Scientist: The target is a Sigma-70 family RNA polymerase sigma factor from Streptomycetaceae.

Target sequence: MKETEEPWDTEEFASHRGRPGAVLADGTEPKPVVFDIGSGTAMHETSDWWVYDGEGRAPLATALRGSCSCGWRGTTSHPIDWQQAAAEGPDAYDTSGPHADWEKHITDVESRTVPIPEDVTDLLTQLRSRLDVLADDAPLAALRILTVLEHPLAETAEVATFAAQADGQSWDAIATGLGLTAQDARTRLYRYARRS

Starting minibinder sequence: STRAENLAAFGQKEYEEARVAPLDELESVIPLQAELAASLLEEVANAPEETEEIRDLRRVARTAKRRVAELVEEYNRRR

Colleague: The structures here are computed models, so read every effect on binding as a prediction, not a measurement.

Scientist: The first step is S28N, in the binder's second helix. What does it do?

Colleague: It ranks about level with the starting design, which remains our template, the best design so far. Ser28 only grazes the target's Gln183, and Asn28 does the same. The binder's Arg3 picks up contact with target Arg195, and its Phe10 with target Thr161, but with no net benefit.

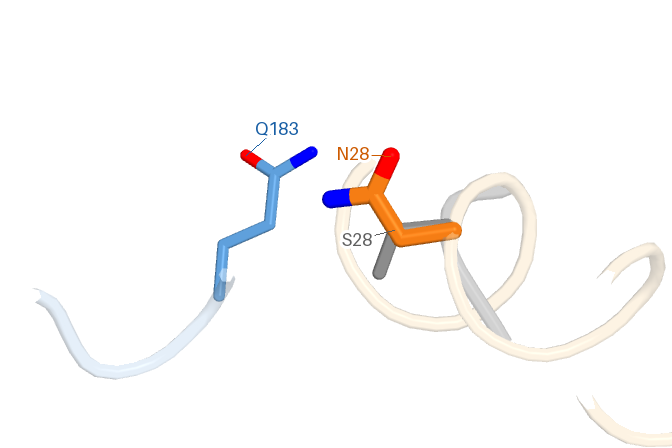
S28N is shown beside target Gln183, with the old side chain in gray, the new one in orange and the target residue in blue. In every panel, a dashed line is a polar contact in that particular model; only those that persist from model to model count as bonds in the text.

Scientist: What about E14Q, in the first helix?

Colleague: Predicted affinity falls, so Glu14 stays. That glutamate forms a salt bridge with the target's Arg186, and it both hydrogen-bonds to and rests against the target's Trp171 and Tyr190. The variant yields no reliable bound structure, so I can't say what Gln14 touches. Glutamine has nearly the same shape but no charge, which suggests that the negative charge matters here.

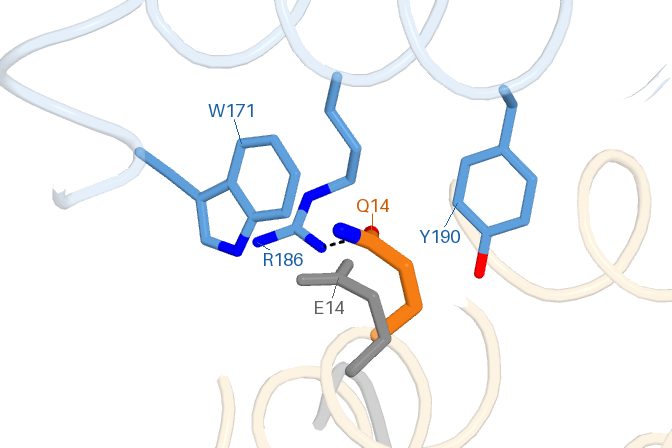
E14Q is shown with target residues Trp171, Arg186 and Tyr190.

Scientist: How does K13R fare, one position earlier?

Colleague: It is predicted to be tolerated, with no real gain, and the template keeps Lys13. The lysine lies against the target's Gln165. Arginine preserves that contact, reaches target Gly168, and hydrogen-bonds to the target backbone at Gln165 and Gln169. Those bonds may only repay the cost of shedding water and holding a flexible side chain still.

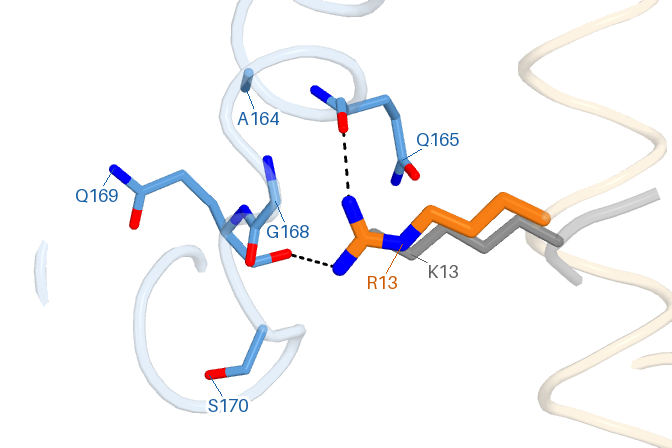
K13R is shown with target residues including Gln165, Gly168 and Gln169.

Scientist: And L32Q, in the second helix?

Colleague: That scores far below the template and is dropped. Leu32 nestles against the target's Arg186, Thr187 and Tyr190, while the glutamine variant cannot be placed on the target with confidence. Although those target residues have polar groups, they also offer a carbon chain, a methyl group and an aromatic ring. My inference is that they form a nonpolar seat that suits leucine much better than an amide.

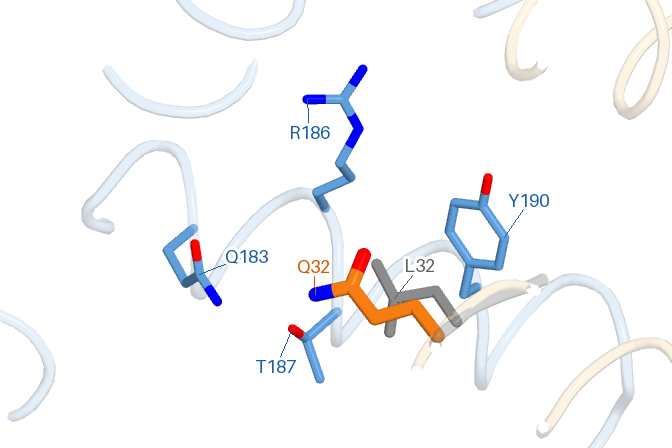
L32Q is overlaid on the template's pose, with target Gln183, Arg186, Thr187 and Tyr190.

Scientist: The next mutation is K65Q, in the third helix. What happens?

Colleague: It ranks better and becomes the template. Neither Lys65 nor Gln65 keeps up any contact with the target. The binder's Phe10 gains packing against target Thr161, but that also appears with S28N, so the contacts don't explain the improvement. Removing a positive charge might help the binder approach an arginine-rich site, or might affect its own helices.

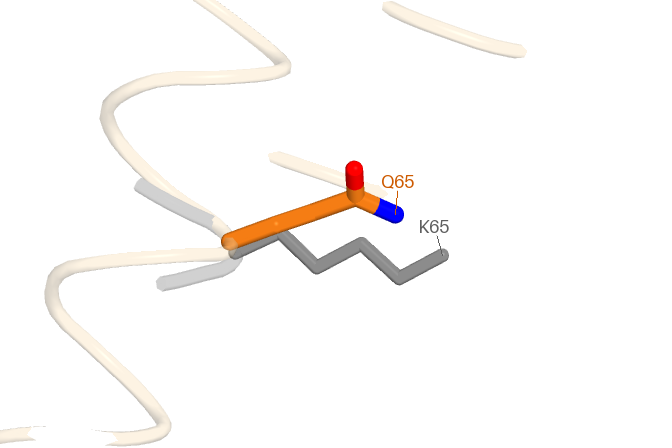
K65Q is shown on the binder, with no target residue near enough to draw.

Scientist: With Gln65 in place, what comes of E25Q in the second helix?

Colleague: The design ranks lower, and Glu25 is retained. The glutamate lies along the target's Arg186 and forms a salt bridge with it, whereas Gln25 hardly meets that arginine. As at binder position 14, an amide of similar size seems a poor substitute for a carboxylate facing this positive charge.

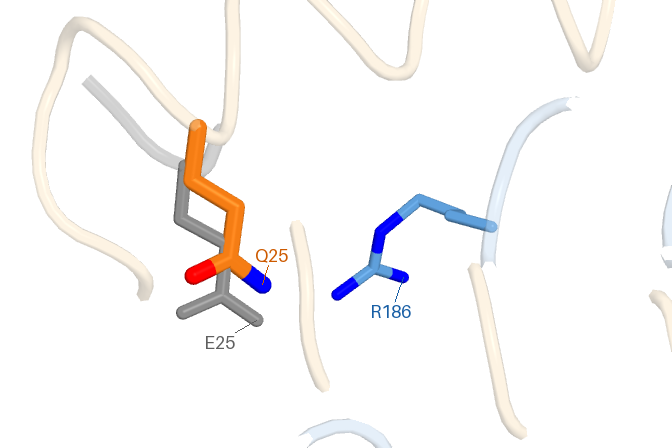
E25Q is shown next to target Arg186.

Scientist: Farther along that helix, how does E35K do?

Colleague: Predicted affinity falls sharply, so the template is unchanged. Glu35 makes a salt bridge with the target's Arg194. With lysine there, no dependable picture of the complex emerges. The likely cause is that an attraction has become a repulsion, though this mutation alone can't separate losing the acid from adding the base.

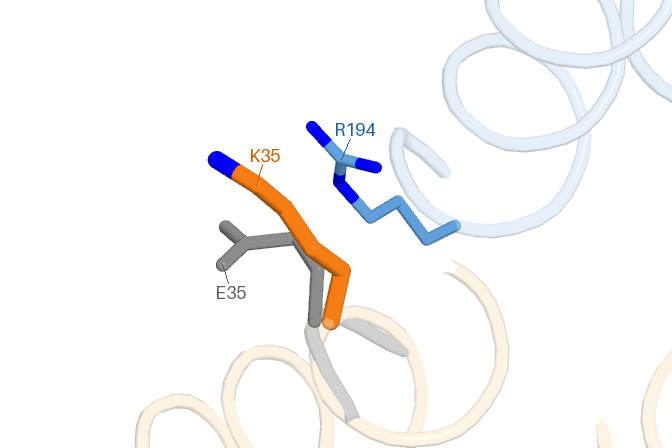
E35K is superimposed on the template's pose, beside target Arg194.

Scientist: What is the result of R67Q, in the third helix?

Colleague: It is predicted to be advantageous, and it joins K65Q in the template. Position 67 has no lasting contact with the target as either arginine or glutamine. Elsewhere, contacts shift around the target's Tyr190: binder Leu36 now leans on it, Glu14 loses its hydrogen bond to it, and Gln33 loses its packing against it. That mixed exchange offers no clear explanation. Once again a positive charge is removed away from the interface, so overall charge may play a part.

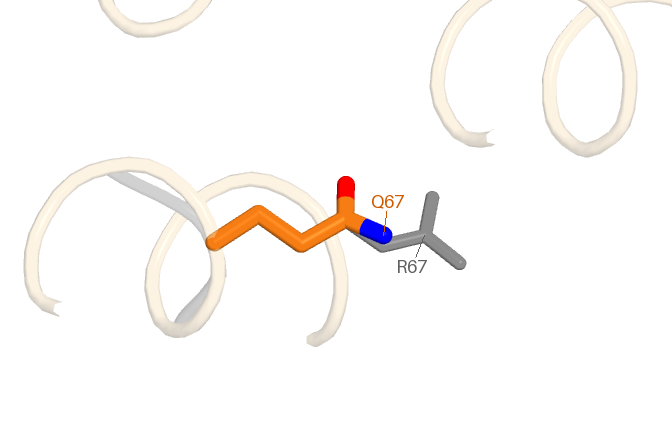
R67Q is shown on the binder, with no target residue within drawing distance.

Scientist: What about R3E, near the start of the first helix?

Colleague: It ranks far worse, and Arg3 stays. The arginine sits near the target's Arg195, a pairing of like charges that looks unfavorable. Glu3 forms a salt bridge with target Arg194, but it also lands near target Glu158, another like charge. In addition, binder Leu7 gains contact with target Arg194, while binder Lys13 and Glu17 gain hydrogen bonds to the target's Gln169 backbone and Trp171, respectively.

Repulsion from Glu158 may outweigh those gains, although the contacts don't readily account for so large a drop. Making the binder more negative evidently doesn't help at every position.

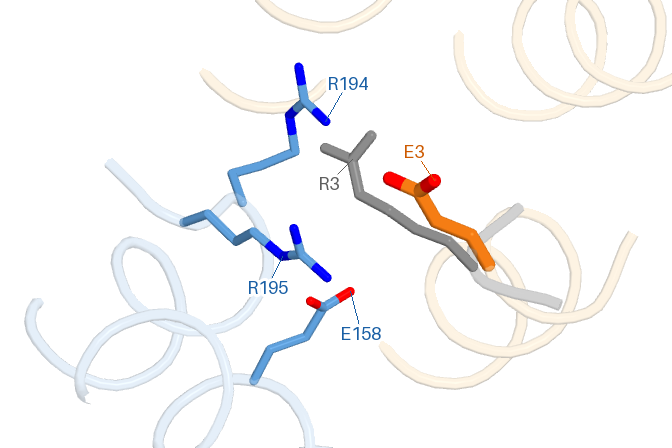
R3E is shown with target Glu158, Arg194 and Arg195.

Scientist: This step returns to binder position 28, with S28Q. How does it compare?

Colleague: It scores above the template and is carried forward with K65Q and R67Q. In the outgoing template, Ser28 only brushes the target's Arg186. Gln28 settles against target Gln183 and hydrogen-bonds to its backbone. Asparagine, tried on the starting design, has the same amide on a chain one carbon shorter and makes no such bond. The advantage therefore seems to come from reach.

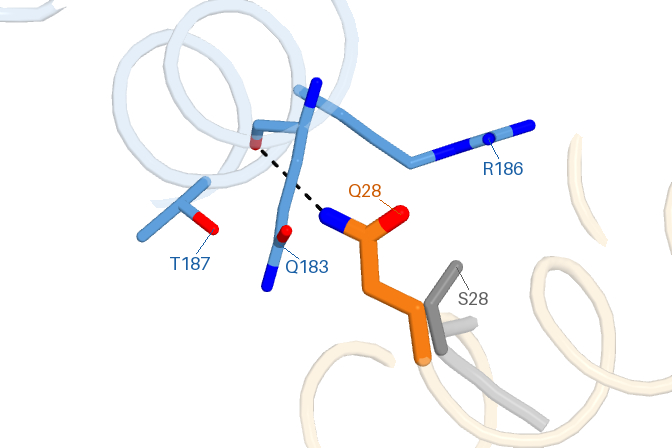
S28Q is shown with target Gln183, Arg186 and Thr187.

Scientist: And E25K, about a helical turn earlier?

Colleague: This one is predicted to be severely damaging and is not kept. Glu25's packing and salt bridge with target Arg186 both disappear, and Lys25 finds no stable partner on the target. The drop is larger than with neutral glutamine, which fits a lost attraction compounded by repulsion from the arginine.

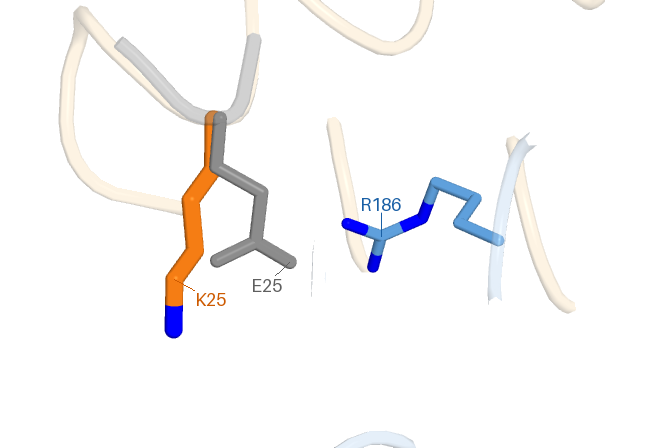
E25K is shown with target Arg186.

Scientist: What does G11L do in the first helix?

Colleague: Predicted affinity hardly moves, and the template keeps Gly11. Neither glycine nor leucine engages the target consistently. The hydrogen bond to target Tyr190 passes from binder Gln33 to binder Glu14. Leucine generally favors a helix more than glycine does, but here that brings no evident benefit.

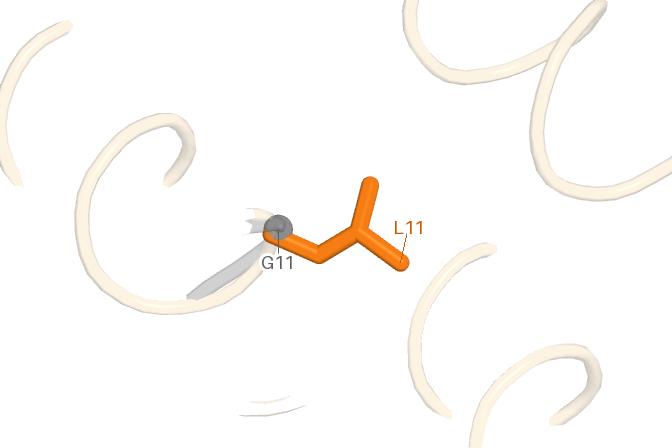
G11L is shown on the binder, with no target residue close enough to appear.

Scientist: How about Q28D, in the second helix?

Colleague: It ranks worse, so Gln28 remains. The glutamine's packing and backbone hydrogen bond with target Gln183 give way to a glancing touch from Asp28. Aspartate is shorter, and its charged side chain cannot donate a hydrogen bond, so either difference could be responsible. Having the target's Arg186 in the neighborhood is apparently not enough to favor this acid.

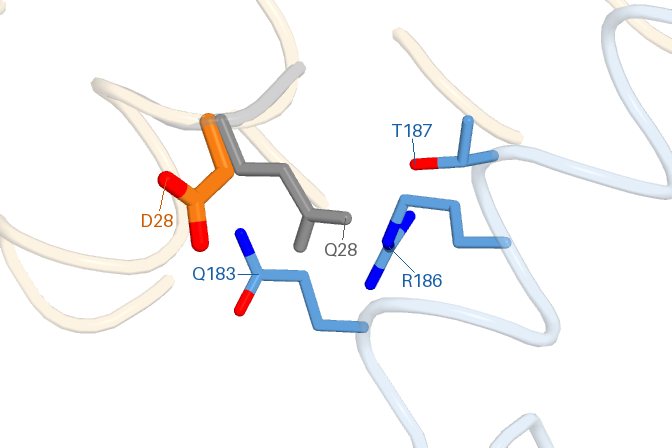
Q28D is shown alongside target Gln183, Arg186 and Thr187.

Scientist: What happens with S39D, later in the same helix?

Colleague: It scores below the template, and Ser39 is kept. The serine rests against the target's Arg194. Asp39 holds that contact and adds a salt bridge, but binder Leu36 loses its packing against target Tyr190. The new bridge may not cover that loss, the cost of stripping water from a carboxylate, or aspartate's poor fit within a helix.

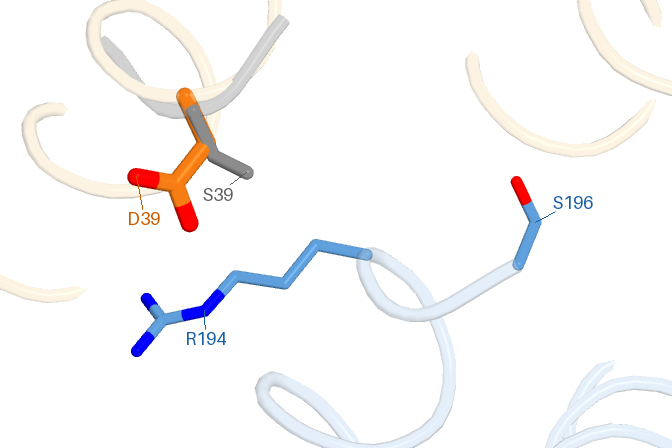
S39D is shown with target Arg194 and Ser196.

Scientist: And how does E25D turn out?

Colleague: Predicted affinity falls, leaving Glu25 in place. Where glutamate lies against target Arg186 and pairs with its charge, Asp25 scarcely reaches it. Binder Gln28 gains a hydrogen bond to that arginine, which doesn't make up the difference. Taken with the glutamine and lysine results, this suggests that position 25 needs both the negative charge and the length of glutamate.

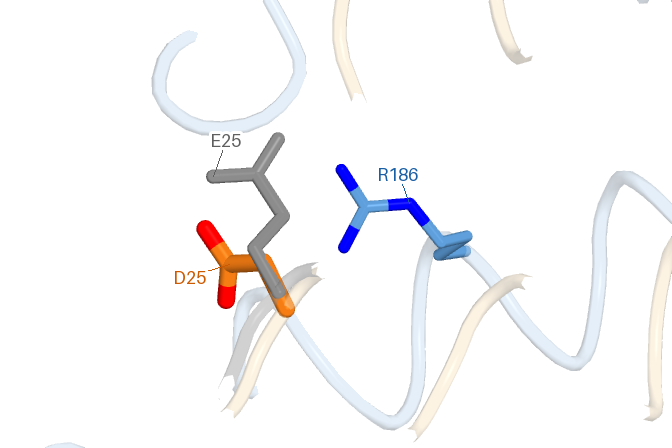
E25D is shown beside target Arg186.

Scientist: Which design is best overall?

Colleague: The one carrying S28Q, K65Q and R67Q. It ranks far higher than the starting design, and its interface is predicted with confidence.

Its sequence is: STRAENLAAFGQKEYEEARVAPLDELEQVIPLQAELAASLLEEVANAPEETEEIRDLRRVARTAQRQVAELVEEYNRRR

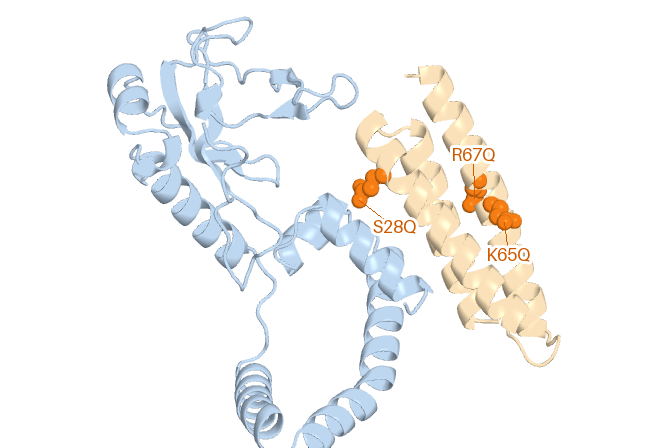
The whole final complex is shown with the target in pale blue, the binder in pale orange and the side chains that differ from the start as orange spheres.

Scientist: So what does this target want from a binder?

Colleague: The predictions favor well-placed glutamates around a nonpolar center. The binder's Glu14 and Glu25 pair with target Arg186, and its Glu35 pairs with target Arg194. Binder Leu32 supplies nonpolar packing against the target's Arg186, Thr187 and Tyr190. At position 28 the preference is for glutamine, apparently because it can reach the backbone of target Gln183. Position 3 favors arginine over glutamate, and in the final model Arg3 forms a salt bridge with target Glu158.

The binder's Phe10 also lies against the target's Thr161, Phe162, Gln165, Tyr190 and Ala193, with further nonpolar packing from binder Leu7, Val29 and Leu36. No step changes these residues, so their importance rests on the modeled contacts alone. Away from the interface, glutamine is favored over the basic residues at positions 65 and 67, for reasons that remain uncertain.

Scientist: And what should a designer avoid?

Colleague: The predictions weigh most heavily against lysine at binder position 25 or 35, glutamate at 3, and glutamine in place of Leu32. They also disfavor neutralizing Glu14 or Glu25, and placing aspartate at 25, 28 or 39. An extra hydrogen bond or salt bridge does not by itself raise predicted affinity, as K13R and S39D show. What the models favor is a side chain whose charge and length both suit its partner, with the surrounding packing left intact.